The target is a Gp49-like PF05973 family protein from Leptospira, or possibly one domain of it.

Target sequence: MESENRKEHGGWLIQKGSKFCIIAALTESGNSSFFEYFKVLKAGFINGALTSAEKTNFSKLDHFFRRFSETGPWGNETQLKYLEGDIFEFKVKETGLRVTFFYDPQIRGVIVLTHHFIKKSQRTRKEEIERANLIKNSFIKGRKIDE

Starting nanobody, numbered sequentially along the chain: QVQLVESGGGLVQAGGSLRLSCAVSGRIFSSQFLGWFRQAPGKEREFVATILWGSGRALYADSVKGRFTISRDTAKNMVFLQMNSLKIEDTALYYCAVESEDELGTALTPEDYQYWGQGTQVTVSS

Here is the predicted structure of the unmutated complex.
Amino acid sequence: MESENRKEHGGWLIQKGSKFCIIAALTESGNSSFFEYFKVLKAGFINGALTSAEKTNFSKLDHFFRRFSETGPWGNETQLKYLEGDIFEFKVKETGLRVTFFYDPQIRGVIVLTHHFIKKSQRTRKEEIERANLIKNSFIKGRKIDE
Amino acid sequence: QVQLVESGGGLVQAGGSLRLSCAVSGRIFSSQFLGWFRQAPGKEREFVATILWGSGRALYADSVKGRFTISRDTAKNMVFLQMNSLKIEDTALYYCAVESEDELGTALTPEDYQYWGQGTQVTVSS
Repeated sequence: MESENRKEHGGWLIQKGSKFCIIAALTESGNSSFFEYFKVLKAGFINGALTSAEKTNFSKLDHFFRRFSETGPWGNETQLKYLEGDIFEFKVKETGLRVTFFYDPQIRGVIVLTHHFIKKSQRTRKEEIERANLIKNSFIKGRKIDE
Repeated sequence: QVQLVESGGGLVQAGGSLRLSCAVSGRIFSSQFLGWFRQAPGKEREFVATILWGSGRALYADSVKGRFTISRDTAKNMVFLQMNSLKIEDTALYYCAVESEDELGTALTPEDYQYWGQGTQVTVSS
């Protein structure tokens, strides 16, 4: 069986389906806070080492990513919401987890996850949108598509 | 290219403690797990513990939870395994390993790891 490449379209592959590929953004330095976070959730879920909130977050995100990759967006604003500009978010109502993303401006059928946060954390909604845009701009600037 | 060198193995009495060290040469990404595995004679290599390089979040096999602690020193590019309350069944060749950067695996099986050390022997006597 051929092993799958974790990098696709310049980011770390999260989920691939018939309609969309979901990747986690890399900065020019090669870091991805969301990829690190999701890896811990996945490994910890299998190992049985997650807190109750982490189990909920993993289960919901896994479901959301599989659904989006197969069907594209859906109209339930408690789960998937437009924020501002080209920034969207997945929402886990039960825990307050948010994961921001954008549609890849260069590659059709790709969404790019920027980061995660908990609603009513240290930052305002505007500050989280600004952070998502910083990550987006760093990702697009640092990505090399032609090779 | 990544190279790993384990040290700290030896002979220890049951109930005793031992600390293993793993020196890693080469670049380690914050998204990679670094793990300890062990192999007793005639058995397959089994998962012991793993740590995510960037966050330090650790995961353990059930058989070692509460007795073993994995840690890392990012400044020195080192991973450690503190082994307490050792049992005869902990006797094995212990390997340090670095996760493949190209796969979103579980980090809980040997197949998820690309680079391996030569191992250090731990022998627990009664």

Every structure and effect described here comes from computational prediction, not from measurement.

The first candidate changes leucine 34 to methionine in the binder's CDR1, where the leucine has no consistent contact with the target. Under this mutation, predicted binding is essentially unaffected. Methionine makes no lasting contact either, and small gains at the binder's Glu103 and Leu104 bring no net benefit. The starting sequence remains the working design.

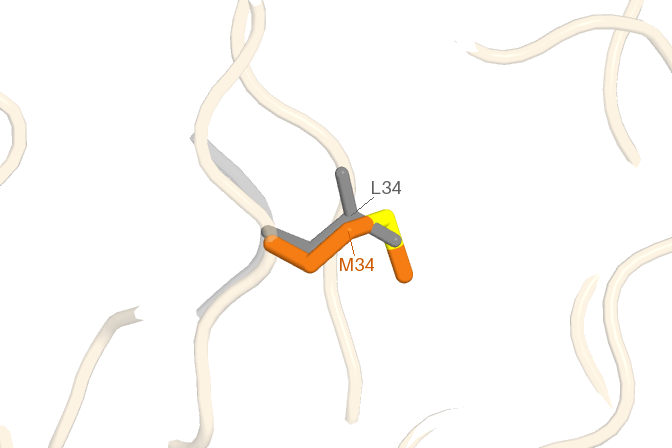
Leucine 34 to methionine, with the old side chain gray and the new one orange; target residues, blue in these close-ups, are too distant to appear here. In every panel, a dashed line is a polar contact in that particular model; the discussion ignores those that don't recur across predictions.

Also in CDR1, serine 30 to arginine replaces a residue that hydrogen-bonds to the target's Glu36. Once this mutation is made, the modelled interaction is strengthened. Arginine forms a salt bridge with Glu36 and lies against both it and the target's Asn31. Its reach and positive charge probably suit this acidic spot better than a short hydroxyl does. Arg30 joins the working design.

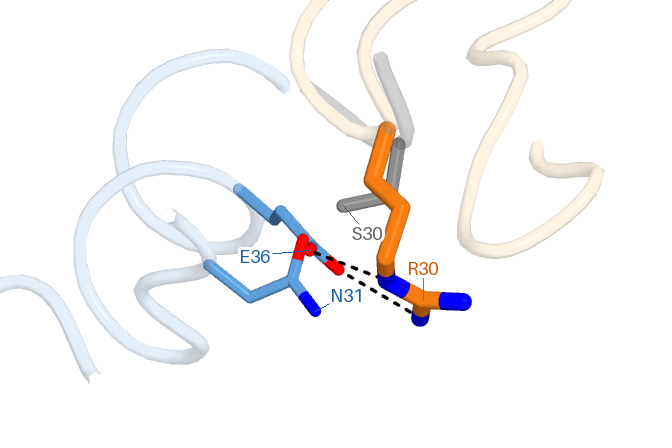
Serine 30 to arginine, with target residues Asn31 and Glu36.

The next candidate pairs phenylalanine 33 to valine in CDR1 with leucine 59 to phenylalanine in CDR2. Phe33 rests on the target's Lys39, Val40 and Ala43, while Leu59 covers Ala43 and Gly44 on the same helix. This variant is predicted to bind far worse, and is dropped. No reliable placement on the target emerges. Valine may leave a gap, or the new ring may crowd the helix, but the two effects cannot be separated.

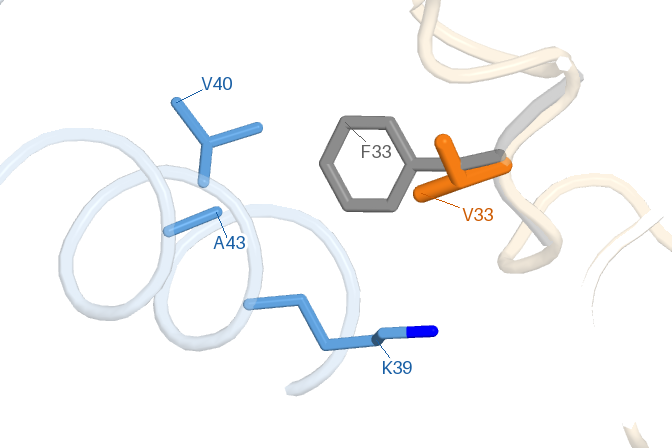
Phenylalanine 33 to valine, laid onto the earlier design's pose, with target residues Lys39, Val40 and Ala43.

In CDR2, arginine 57 to tyrosine alters a side chain that leans on the target's Val40 and forms a salt bridge with its Glu54. Adding this mutation should make predicted binding much weaker, so Arg57 stays. The binding geometry becomes uncertain. Tyrosine offers a surface for packing but no positive charge, which suggests that the salt bridge matters.

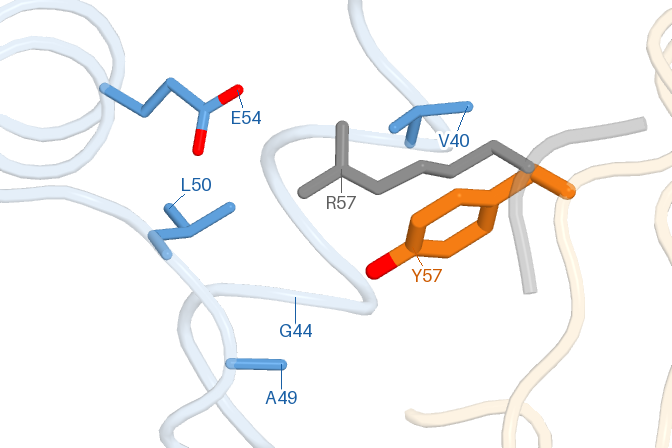
Arginine 57 to tyrosine, with target residues including Val40, Ala49 and Glu54.

Arginine 57 to histidine replaces the same partner of the target's Val40 and Glu54. When introduced, it severely impairs predicted binding and is not kept. Histidine still touches Val40, but the salt bridge is gone. Being shorter and mostly uncharged at neutral pH, it probably cannot stand in for arginine.

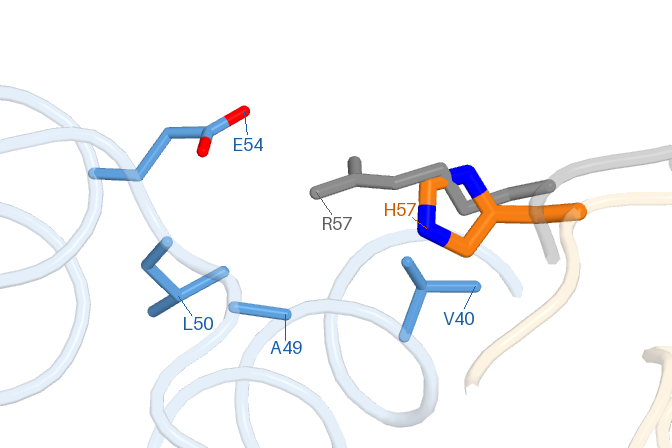
Arginine 57 to histidine, with target residues Val40, Ala49, Leu50 and Glu54.

Another candidate combines glycine 54 to proline in CDR2 with leucine 108 to valine in CDR3. The glycine only grazes the target's Glu36, whereas the leucine sits against its Ile46 and Asn47. If both are introduced, the computed verdict is a large impairment, and the working design stands. The complex cannot be modelled with confidence. Proline could distort the loop and valine could fall short of Ile46; either might be responsible.

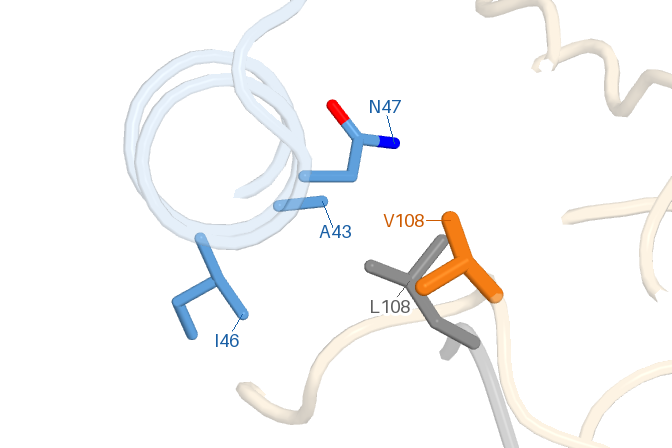
Leucine 108 to valine, with target residues Ala43, Ile46 and Asn47.

Next, arginine 57 to tryptophan comes with threonine 106 to alanine in CDR3. The arginine contacts the target's Val40 and Glu54, and the threonine its Ile46. Under these mutations, predicted binding is far worse, and both are discarded. Ala106 still reaches Ile46, and Trp57 spreads over Val40, Ala43 and Gly44 without a salt bridge. Meanwhile, the binder's Phe33 and Leu52 lose Val40, and its Leu59 loses Ala43. The bulky ring may displace its neighbours, although the alanine's share is unknown.

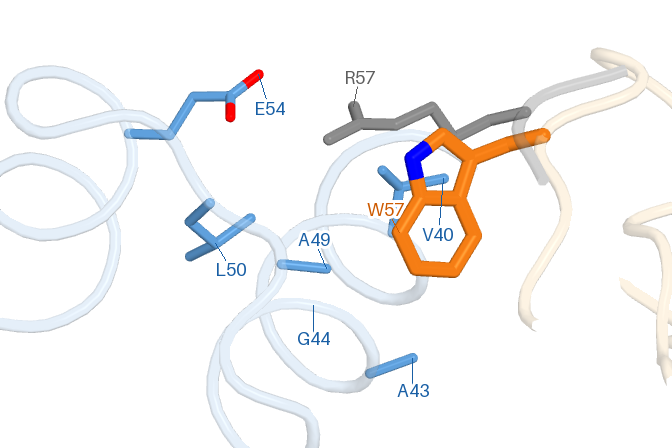
Arginine 57 to tryptophan, with target residues including Val40, Ala43, Gly44 and Glu54.

Arginine 30 to lysine is then paired with threonine 106 to lysine. Arg30 touches the target's Asn31 and bridges to Glu36, while Thr106 meets Ile46. Once these mutations are made, the modelled interaction is undermined, so neither is kept. Lys30 merely brushes Asn31 and Glu36, Lys106 retains Ile46, and the binder's Leu104 loses a backbone hydrogen bond to the target's Lys42. Lysine keeps the charge at position 30 but not the salt bridge, a plausible cost, though the other mutation may also contribute.

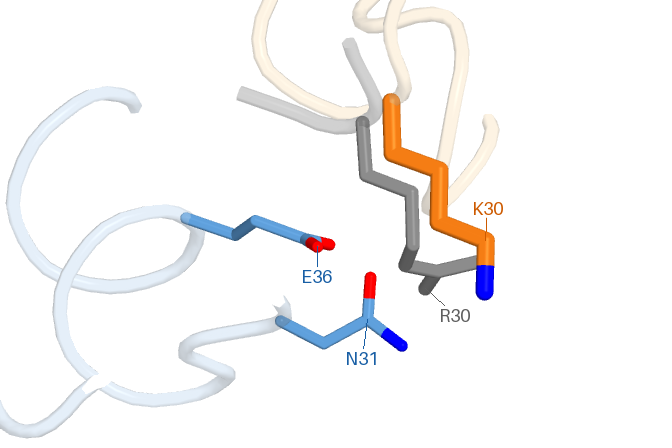
Arginine 30 to lysine, with target residues Asn31 and Glu36.

Leucine 59 to serine changes the binder residue covering the target's Ala43 and Gly44. Here the prediction is that the variant binds much worse, and Leu59 stays. No dependable binding arrangement is found. Alanine and glycine leave a shallow, nonpolar stretch of helix, which leucine can presumably cover and a small polar serine cannot.

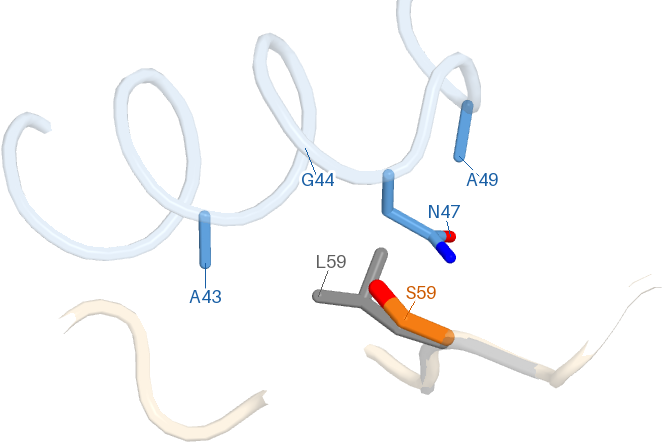
Leucine 59 to serine, laid onto the earlier design's pose, with target residues Ala43, Gly44, Asn47 and Ala49.

Threonine 106 to methionine, on its own, alters the binder's contact with the target's Ile46. Adding it is expected to weaken binding, so the threonine is retained. Methionine touches Ile46 too, and the contacts do not explain the decline.

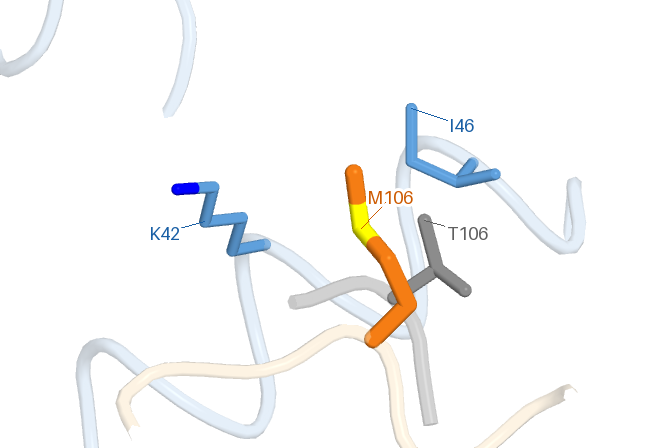
Threonine 106 to methionine, with target residues Lys42 and Ile46.

The following candidate joins phenylalanine 33 to leucine with glutamate 103 to aspartate in CDR3. Phe33 lies across the target's Lys39, Val40 and Ala43, while Glu103 has only glancing contact with Arg6 and Lys39. Introduced together, these mutations greatly impair predicted binding and are set aside. The binder's position becomes uncertain. Losing the well-seated ring seems the likelier cause, but this pair alone cannot establish that.

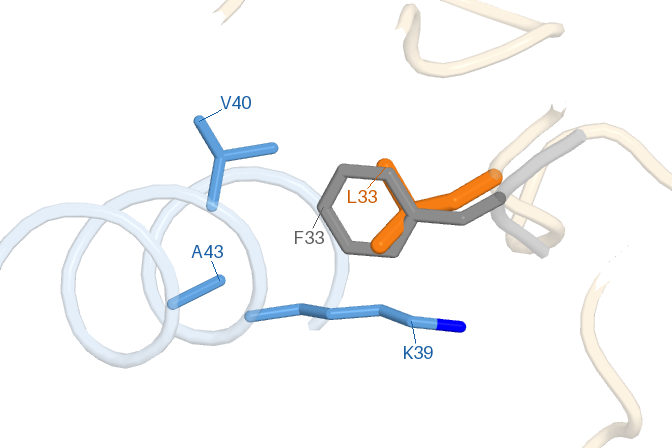
Phenylalanine 33 to leucine, with target residues Lys39, Val40 and Ala43.

In CDR3, leucine 104 to arginine replaces a residue that nestles against the target's Ile14 and Phe35 and has a backbone hydrogen bond with Lys42. If it is introduced, the computed verdict is improvement, and Arg104 enters the working design. The arginine lies against the target's Arg6, an unpromising meeting of like charges. However, the binder's Glu103 gains a salt bridge with the target's Lys39, so the benefit may come indirectly, from a resettled loop.

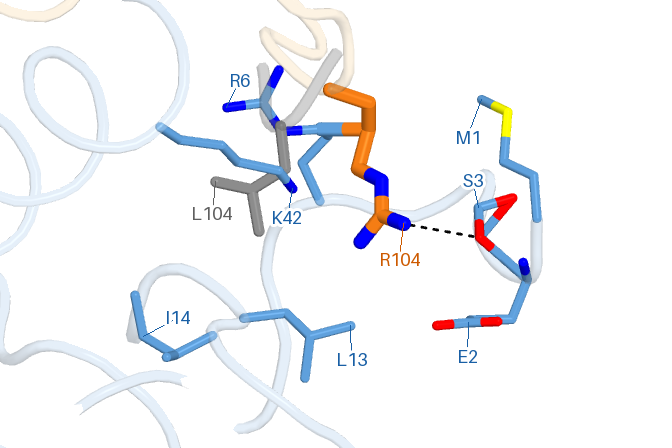
Leucine 104 to arginine, with target residues including Glu2, Arg6, Ile14 and Lys42.

Two CDR2 mutations follow, leucine 52 to phenylalanine and glycine 54 to serine. Leu52 touches the target's Glu36 and Val40, while Gly54 now has no consistent partner. Under this pair, predicted binding is better, and both are carried forward. Phe52 keeps the leucine's contacts and adds the target's Lys39, and Ser54 hydrogen-bonds to Glu36. Broader coverage of the helix and a new polar contact could each help, so neither gets sole credit.

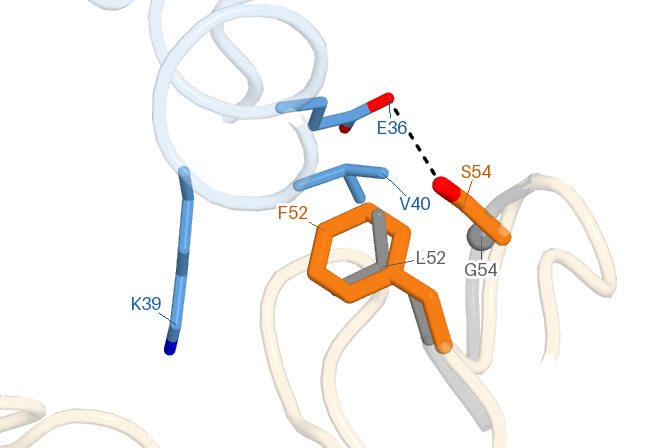
Leucine 52 to phenylalanine and glycine 54 to serine, with target residues Glu36, Lys39 and Val40.

Arginine 104 to leucine restores the original residue. In the current working design, Arg104 lies against the target's Arg6 and also forms a salt bridge with Glu4. Once the reversal is made, the modelled interaction is weakened, so Arg104 stays. Leucine contacts the target's Ile14, Phe35, Phe38 and Lys39 and regains the backbone hydrogen bond to Lys42. Touching more residues is no guarantee of a better design: the loop arrangement with arginine appears to be worth more.

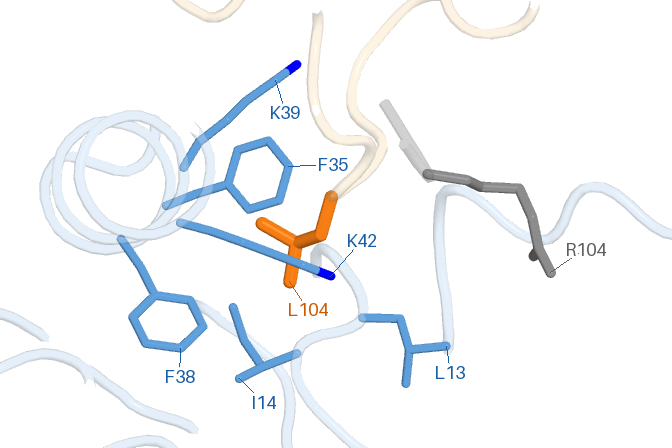
Arginine 104 to leucine, with the old binder laid onto the new pose and target residues including Ile14, Phe35, Phe38 and Lys42.

Arginine 57 to tyrosine returns in this updated background, where the arginine touches the target's Val40, hydrogen-bonds to the Ala49 backbone and bridges to Glu54. This variant is predicted to bind worse and is not adopted. Tyrosine keeps only Val40, which the binder's Phe33 no longer touches. The penalty is milder than before, perhaps because the surrounding interface has improved, but a ring again seems unable to replace arginine's polar contacts.

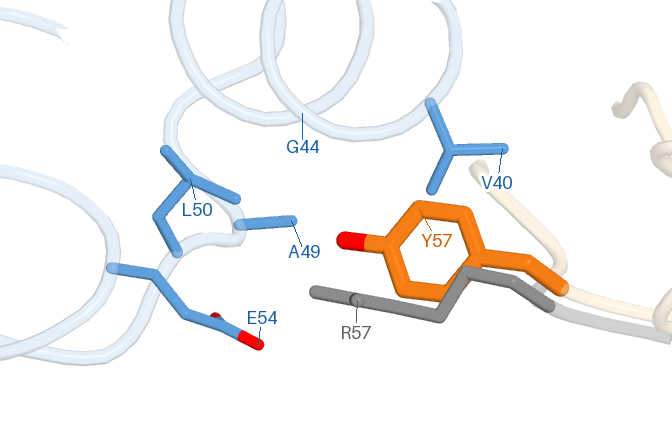
Arginine 57 to tyrosine, with target residues including Val40, Ala49 and Glu54.

Phenylalanine 33 to leucine now appears alone, changing the binder residue that spans the target's Lys39, Val40 and Ala43. Adding it should make predicted binding far weaker, and Phe33 is retained. The binder finds no convincing placement. With the mutation isolated, hydrophobicity alone looks insufficient here; the ring's size and flat face probably matter.

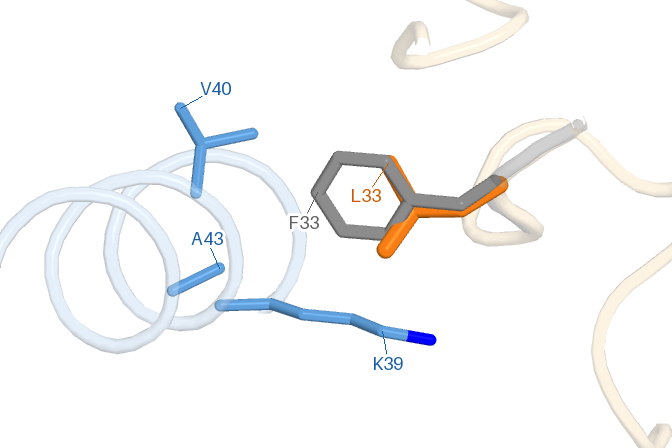
Phenylalanine 33 to leucine, laid onto the earlier design's pose, with target residues Lys39, Val40 and Ala43.

Another candidate couples serine 55 to asparagine in CDR2 with arginine 104 to leucine. Ser55 skims the target's Val40, and Arg104 engages its Glu4 and Arg6. When introduced, the pair impairs predicted binding and is left behind. Asn55 remains marginal, while Leu104 settles among the target's Ile14, Phe35, Phe38, Lys39 and Lys42. Since the leucine alone was also unfavorable, it could account for the loss.

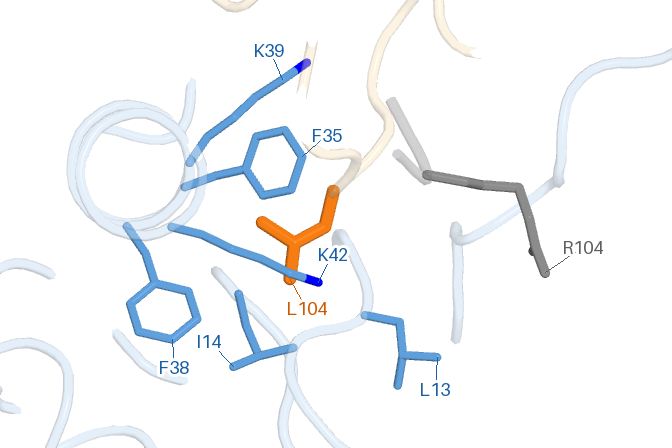
Arginine 104 to leucine, with the old binder laid onto the new pose and target residues including Ile14, Phe35, Phe38 and Lys39.

In CDR3, aspartate 102 to glycine removes a side chain in light contact with the target's Ser3, Glu4, Arg6 and Trp12. If it is introduced, the computed verdict is little change, and the working design stays as it is. Glycine brushes the target's Arg6, Trp12 and Phe35. The binder's Glu101 gains contact with Trp12, and Glu103 gains a salt bridge with Arg6, but Ser54 loses its hydrogen bond and Arg104 leaves Arg6. These shifts may roughly cancel.

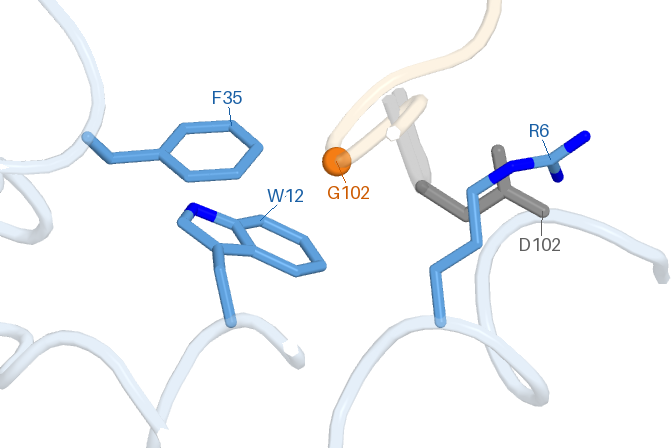
Aspartate 102 to glycine, with the old binder laid onto the new pose and target residues Arg6, Trp12 and Phe35.

The best design overall therefore carries serine 30 to arginine, leucine 52 to phenylalanine, glycine 54 to serine and leucine 104 to arginine. It is predicted to bind far better than the starting nanobody, with a confidently modelled interface.

Final sequence: QVQLVESGGGLVQAGGSLRLSCAVSGRIFRSQFLGWFRQAPGKEREFVATIFWSSGRALYADSVKGRFTISRDTAKNMVFLQMNSLKIEDTALYYCAVESEDERGTALTPEDYQYWGQGTQVTVSS

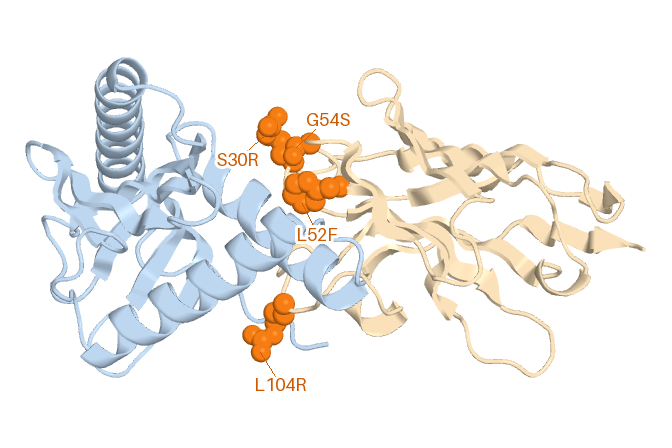
The whole final complex, with the target pale blue, the binder pale orange and the side chains that differ from the start as orange spheres.

For this target, the predictions favor a binder that covers the helix from Phe35 to Asn47 with nonpolar side chains. That means an aromatic ring at binder position 33 over the target's Lys39, Val40 and Ala43, and leucine at 59 over Ala43 and Gly44. The binder's Thr106 and Leu108 cover the target's Ile46, though the leucine was never changed alone. Phe52 and Ser54 are favored as a pair, adding packing and a hydrogen bond to the target's Glu36.

Around this core, the predictions favor complementary charges: arginines at binder positions 30, 57 and 104 meet the target's Glu36, Glu54 and Glu4, while the binder's Glu99 and Glu103 pair with the target's Lys39. They argue against shrinking Phe33, making position 59 small and polar, replacing Arg57 with a ring, putting methionine at 106 or returning to leucine at 104. Binder positions 34 and 102 appear more forgiving, at least of the substitutions tried.